# Substitutions in a minibinder against a Spirodela cystatin

The target is a cystatin domain-containing protein from Spirodela intermedia.

Target sequence: MTNINHRPLLFFLFLFGSVGSQSTIPGRFYPIEVVNDPHIQEIGEFAVSENNKQSGVQLVFIRVISGEKQVVAGINFRLVVEAKEGEAVHQYETLVYEQVWTGYRQLTSFTFKA

Starting minibinder: QDKNYTVEIETTEFELGGKPTINFDVYITDENGKETYHQFSAQYDNGLYYLQTEDGYEILKTKEEVFDKVDELIEEILAQ

Computed backbone of the complex, before any changes:
Amino acid sequence: MTNINHRPLLFFLFLFGSVGSQSTIPGRFYPIEVVNDPHIQEIGEFAVSENNKQSGVQLVFIRVISGEKQVVAGINFRLVVEAKEGEAVHQYETLVYEQVWTGYRQLTSFTFKA
Amino acid sequence: QDKNYTVEIETTEFELGGKPTINFDVYITDENGKETYHQFSAQYDNGLYYLQTEDGYEILKTKEEVFDKVDELIEEILAQ
Repeated sequence: MTNINHRPLLFFLFLFGSVGSQSTIPGRFYPIEVVNDPHIQEIGEFAVSENNKQSGVQLVFIRVISGEKQVVAGINFRLVVEAKEGEAVHQYETLVYEQVWTGYRQLTSFTFKA
Repeated sequence: QDKNYTVEIETTEFELGGKPTINFDVYITDENGKETYHQFSAQYDNGLYYLQTEDGYEILKTKEEVFDKVDELIEEILAQ
């Protein structure tokens, strides 16, 4: 017995209802299953490198420790990275957008977390 | 093992960077009430649709092919 409803085209305003009429990108962030994936680690390293270039600080990337992604004509990555500032290891939250078929990648935010 | 699923798909059309874009938010609930969430997104650019999947992307020629491909991907998820 198979009781699968494959395509109820339900106009579900989950994100729009939460944001009202000022909706941005629909869809939510959801956990990355394999954070150790080399590409995820590369995105984290890119974020630290770009932040160094843009802000003039000298952080040394260590690793991505957790993250989420949101699919929207490409992928928004919201990652927690570890990086060193001098001898101190800190955590940072970063947002990186990537569209692989164009080769586009942009750091959109980078903030101290702990 | 035989499993029954509820699948709800939210489809949103908008412009991103001036290009027509279609997002698919897919909510799957199994018989035990366990929910999973999947996203797909297609952007029309220069005569083609680029469909971002969870693991890669597909290049498609028409909007109908985009919807058909999303259906196919959902069926593959349910068949696991």

All structures here are computed, not measured, as is every verdict on whether a change strengthens, weakens or maintains binding.

Trial 1. E8M/S41V/D71Q has a strongly negative predicted effect against the incumbent (the best design so far, here the start). No reliable pose emerges. Of these binder residues, only Ser41 in strand 3 has steady contacts, resting on target Val71 and Val72 and hydrogen-bonding to the Ala73 backbone. Losing its hydroxyl is a plausible cause, though untested alone.

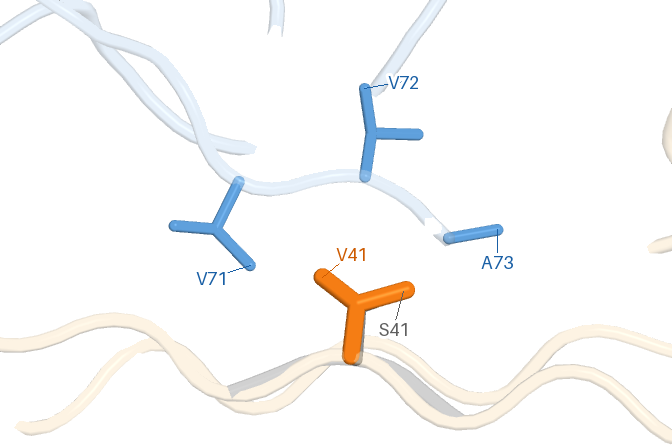
S41V near target Val71, Val72 and Ala73, with the variant laid onto the earlier pose; old side chains are gray, new ones orange and target residues blue. These views use one predicted model apiece and draw its polar contacts as dashes; a bond that most other predictions lack is treated as absent in the text.

Trial 2. For V7Y/Q39Y, the predicted effect is also strongly negative, and the binder cannot be placed with confidence. In the incumbent, Gln39 in strand 3 hydrogen-bonds to the backbone of target Arg28 and Val71, while binder Val7 pairs with the backbone of target Asn5. Tyrosine may be too bulky at either site.

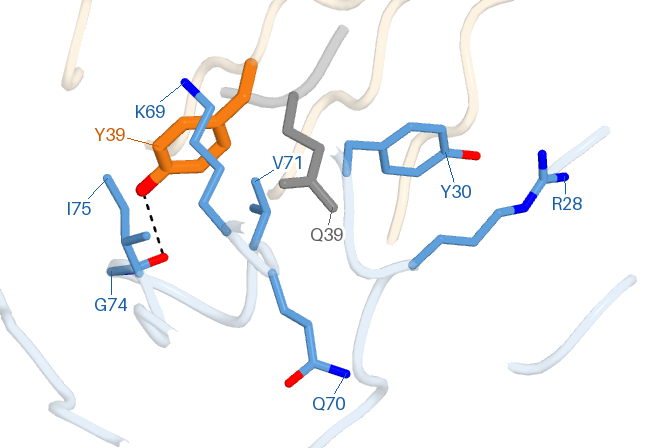
Q39Y near target Arg28, Tyr30 and Val71.

Trial 3. L16F/L78K has a positive predicted effect and becomes the incumbent. In binder strand 1, Leu16 reaches only target Val72, whereas Phe16 also meets Ala73 and Tyr97, suggesting that the ring covers this hydrophobic patch better. Lys78 in the binder's helix adds a hydrogen bond to target Thr2, and binder Asn23 gains one to the Val71 backbone. Either substitution could supply the benefit.

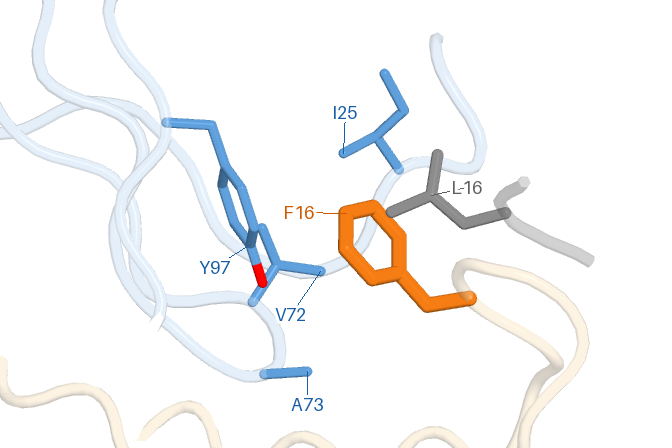
L16F among target Ile25, Val72, Ala73 and Tyr97.

Trial 4. With E8A/Y50F/Y57R, the predicted effect is sharply negative, leaving no dependable pose. The binder gives up Glu8, which forms a salt bridge with target Arg7, and alters both tyrosines lying against target Trp101. Tyr57 also covers target Val100, a nonpolar surface that probably suits arginine poorly.

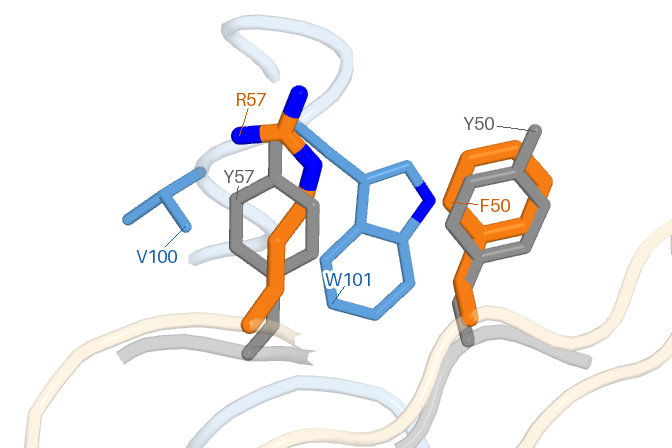
Y57R and Y50F beside target Val100 and Trp101.

Trial 5. N23I/K78Q brings a large negative predicted effect and an unresolved pose. Asn23 in binder strand 2 sits against target Pro26 and hydrogen-bonds to the Val71 backbone, which an isoleucine side chain cannot do. The binder also loses Lys78, its link to target Thr2.

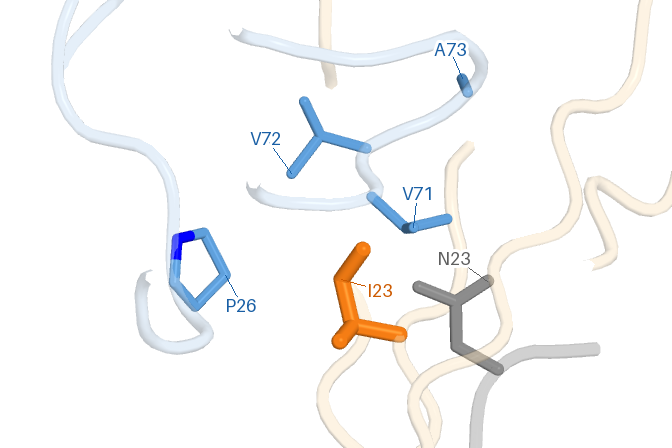
N23I near target Pro26 and Val71.

Trial 6. The predicted effect of F14W/Y57W is negative. Binder Trp14 adds target Ile25 to the Pro26 and Val72 contacts of phenylalanine, and binder Trp57 still covers Val100 and Trp101. However, the pose moves, and binder Val7 and Glu8 lose contacts with the target's N-terminal segment. The larger rings may fit only at a cost elsewhere.

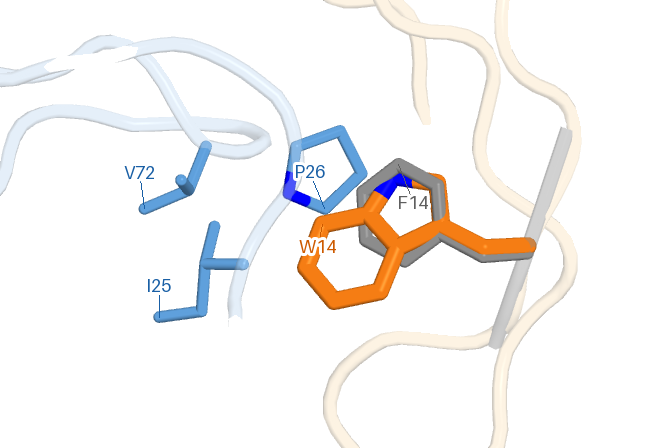
F14W with target Ile25, Pro26 and Val72, the old binder laid onto the new pose.

Trial 7. I9F/Y57K is strongly negative in its predicted effect, yielding no credible pose. Ile9 in binder strand 1 pairs with the backbone of target Asn5 and Arg7 and touches Ile4 and His6. Phenylalanine could crowd that pairing, while lysine, like arginine before it, puts a charge beside target Val100 and Trp101.

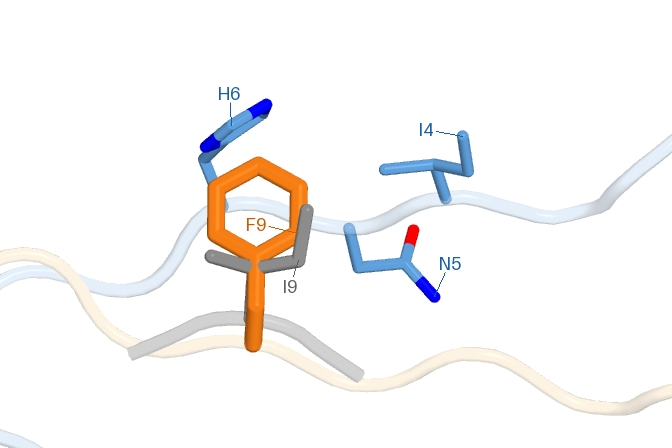
I9F near target Ile4, Asn5 and His6, the variant laid onto the earlier pose.

Trial 8. For N23R/S41N/F67Y, the predicted effect is heavily negative, and placement is again uncertain. Binder Asn23 and Ser41 both hydrogen-bond to the target backbone along Val71 to Ala73. Their replacements remain polar but are longer, so reach may matter as much as polarity. The altered Phe67, the binder's contact with target His6, is another suspect.

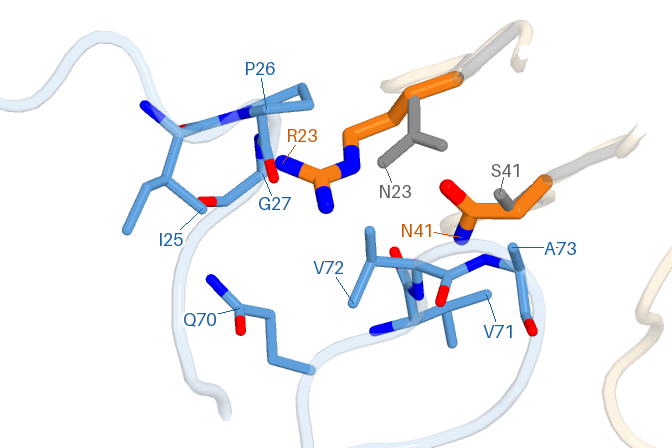
N23R and S41N near target Pro26 and Val71 to Ala73, the variant laid onto the earlier pose.

Trial 9. V7A/Y50W is essentially neutral in its predicted effect, so the incumbent stays. Binder Ala7 keeps the backbone pairing with target Asn3 and the contact with Ile4, and adds pairing with Asn5; backbone bonds need no particular side chain. Binder Trp50 meets target Trp101 as tyrosine does. The hydrogen bond from binder Lys78 to target Thr2 disappears without evident net cost.

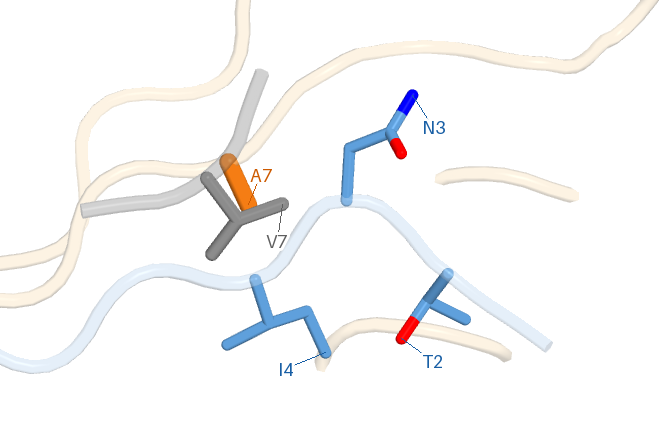
V7A alongside target Thr2, Asn3 and Ile4.

Trial 10. D25E/Q39L has a large negative predicted effect. Binder Glu25 and Leu39 both settle against target Gly27. Leucine keeps target Val71 but loses glutamine's backbone hydrogen bonds and its Tyr30 contact. The pose shifts, and binder Glu8, Thr11 and Asn23 lose polar links, perhaps because the new side chains crowd Gly27.

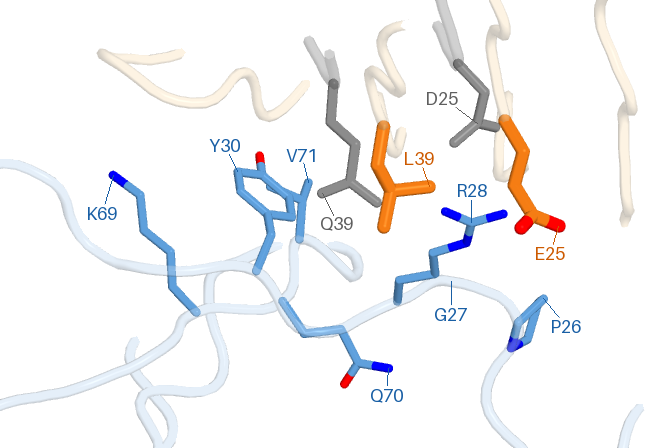
Q39L and D25E near target Gly27, Arg28, Tyr30 and Val71.

Trial 11. Q39N/F40Y/E75T likewise has a strongly negative predicted effect. The shorter Asn39 holds target Val71 but misses Arg28 and Tyr30, while binder positions 40 and 75 only graze the target before and after. Binder Asn23 and Ser41 also lose interactions with Val71, suggesting a disturbance that spreads across the sheet.

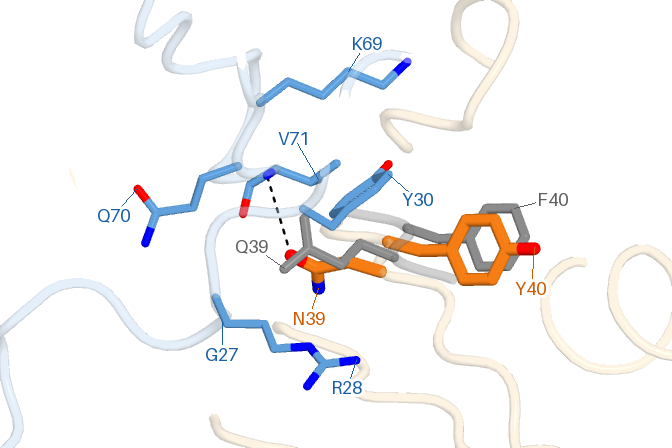
Q39N and F40Y near target Arg28, Tyr30 and Val71.

Trial 12. With T11V/N23I, the predicted effect is severely negative and no trustworthy pose is found. Binder Thr11 pairs with target Arg7 and Leu9 through its backbone, which valine could in principle also do. Suspicion therefore leans toward N23I, which recurs from trial 5 and removes a hydrogen-bonding amide.

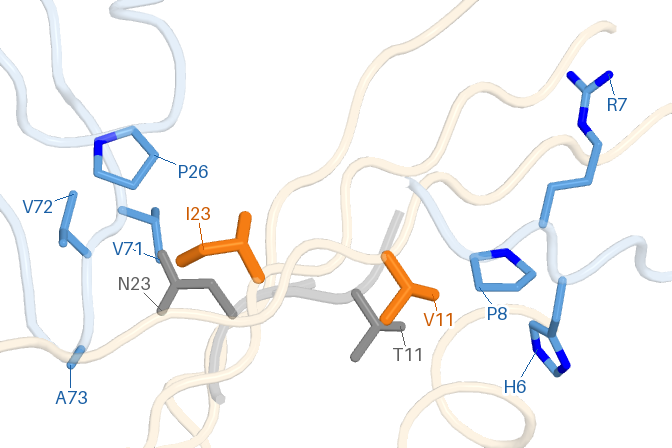
T11V and N23I with target Arg7, Pro26 and Val71.

Trial 13. The predicted effect of Y5H/Q39A is positive, and the pair is carried forward. Binder His5 merely brushes the target's N-terminus. Binder Ala39 gives up glutamine's hydrogen bonds and touches only target Val71, so those bonds appear dispensable. A very small side chain may sit more comfortably here than tyrosine, leucine or asparagine, but the contacts do not explain the gain or assign it to either substitution.

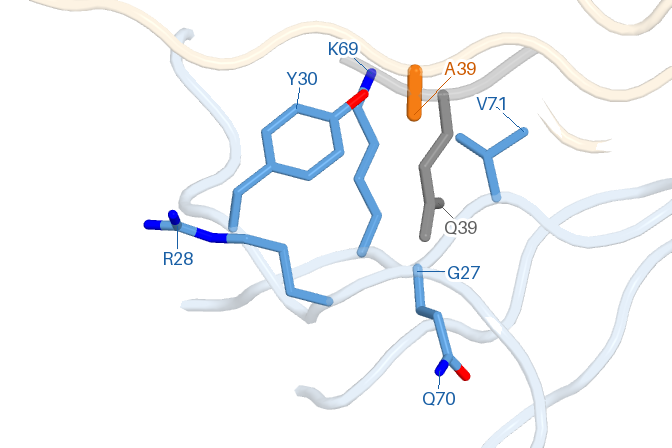
Q39A near target Arg28, Tyr30 and Val71.

Trial 14. E13F/F14W/E15Y has a negative predicted effect. In binder strand 1, Phe13 only skims target Leu15, and Tyr15 finds no lasting partner. Binder Trp14 again reaches target Ile25, but its neighbour Phe16 loses target Ala73. As in trial 6, the larger ring may gain one contact at the expense of others.

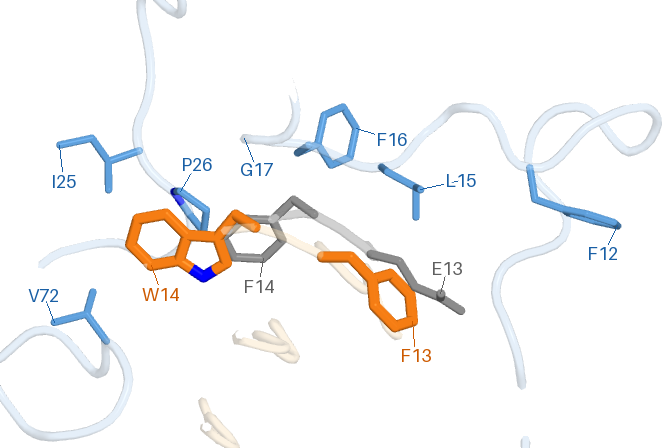
F14W and E13F with target Leu15, Ile25, Pro26 and Val72.

Trial 15. For F14Y/Y50L, the predicted effect is strongly negative. Binder Tyr14 keeps target Val72 but loses Pro26, and binder Leu50 still touches target Trp101, now without an aromatic face. The hydrogen bond between binder Gln43 and target Gln99 also goes. New contacts from binder Asp2 to target Met1 evidently do not compensate.

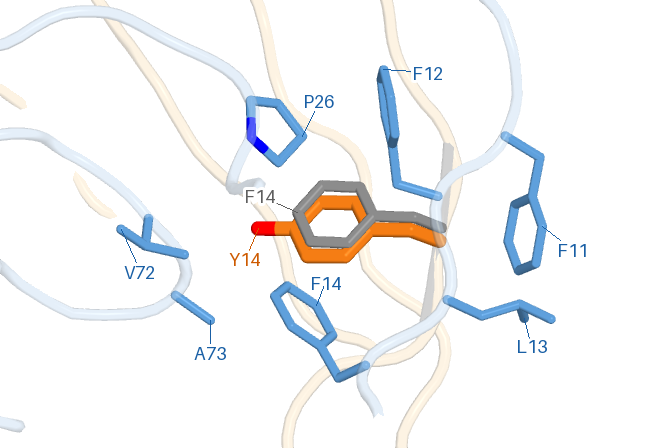
F14Y near target Pro26, Val72 and Ala73.

Trial 16. G17M/E54N/E58Y has a positive predicted effect and replaces the incumbent. Two binder loop positions that lacked steady contacts now engage: the flexible, hydrophobic Met17 lies against target Leu15, Tyr97 and Tyr104, and Asn54 hydrogen-bonds to target Tyr30 and Lys69. Binder Tyr58 makes no steady contact. The pose shifts, costing binder Asn23 its Val71 bond and Val7 and Ile9 some packing, but the loop gains plausibly outweigh this.

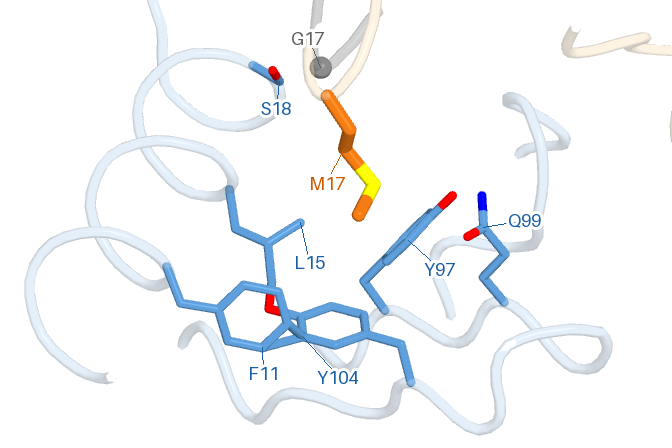
G17M among target Leu15, Tyr97 and Tyr104.

Trial 17. Q43Y/Y50H produces a large negative predicted effect. Binder Tyr43 keeps target Ala73 and reaches Trp101, but lacks glutamine's hydrogen bond to Gln99. Binder His50 stays against Trp101, yet the pose moves and binder Gln52 loses that residue. The added ring may disrupt the packing around the tryptophan.

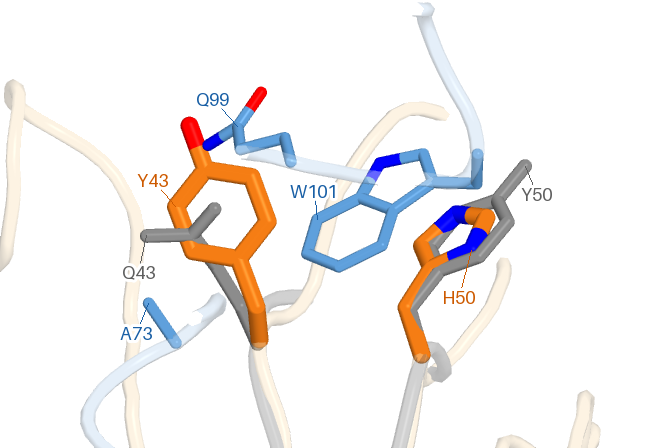
Q43Y and Y50H with target Ala73, Gln99 and Trp101, the old binder laid onto the new pose.

Trial 18. The predicted effect of Y50W/Y57S is strongly negative. Binder Trp50 keeps target Trp101, but Ser57 reaches neither Val100 nor Trp101, and in the shifted pose binder Gln52 loses Trp101 too. Because Y50W was tolerated in trial 9, albeit in an earlier design, losing the Tyr57 ring is the likelier cause.

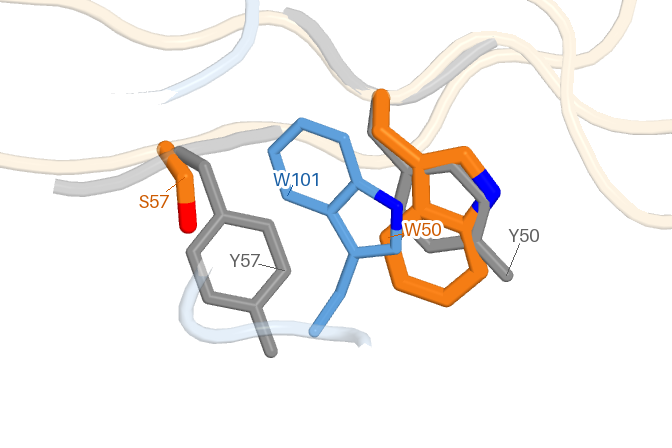
Y50W and Y57S near target Trp101, the old binder laid onto the new pose.

The best design is the one from trial 16, carrying Y5H/L16F/G17M/Q39A/E54N/E58Y/L78K. It is predicted to bind far better than the start, with a confidently modelled interface.

Final minibinder: QDKNHTVEIETTEFEFMGKPTINFDVYITDENGKETYHAFSAQYDNGLYYLQTNDGYYILKTKEEVFDKVDELIEEIKAQ

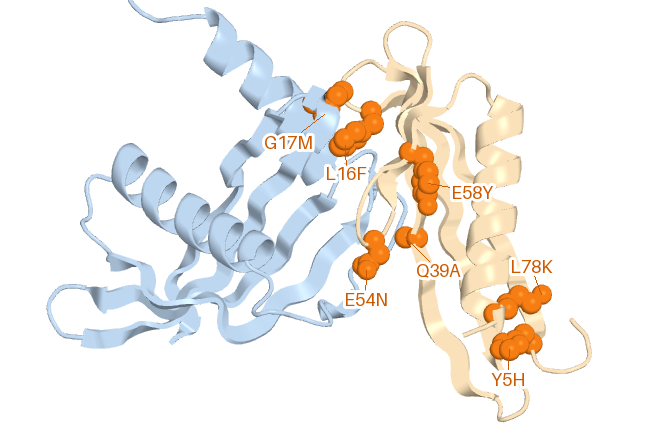
The final complex, with the target pale blue, the binder pale orange and side chains that differ from the start as orange spheres.

For this target, the predictions favor hydrophobic cover from binder strand 1 and the adjoining loop: Phe14 on target Pro26 and Val72, Phe16 on Ile25, Val72, Ala73 and Tyr97, and Met17 on Leu15, Tyr97 and Tyr104. They also favor binder Tyr50 (possibly tryptophan), Gln52 and Tyr57 around target Trp101, with binder Tyr37 on target Arg28 and Tyr30.

Near the target backbone, compact binder side chains fare best: Asn23 at target Pro26, Ala39 at Val71 and Ser41 at Ala73. Amides suit the polar partners, with binder Gln43 bonding to target Gln99 and binder Asn54 to Tyr30 and Lys69.

The predictions argue against larger rings at binder position 14, bulk at 39, replacing Asn23, Ser41 or Gln43, and charged or small residues at 57. Since every trial combines substitutions, these preferences for individual positions remain inferences.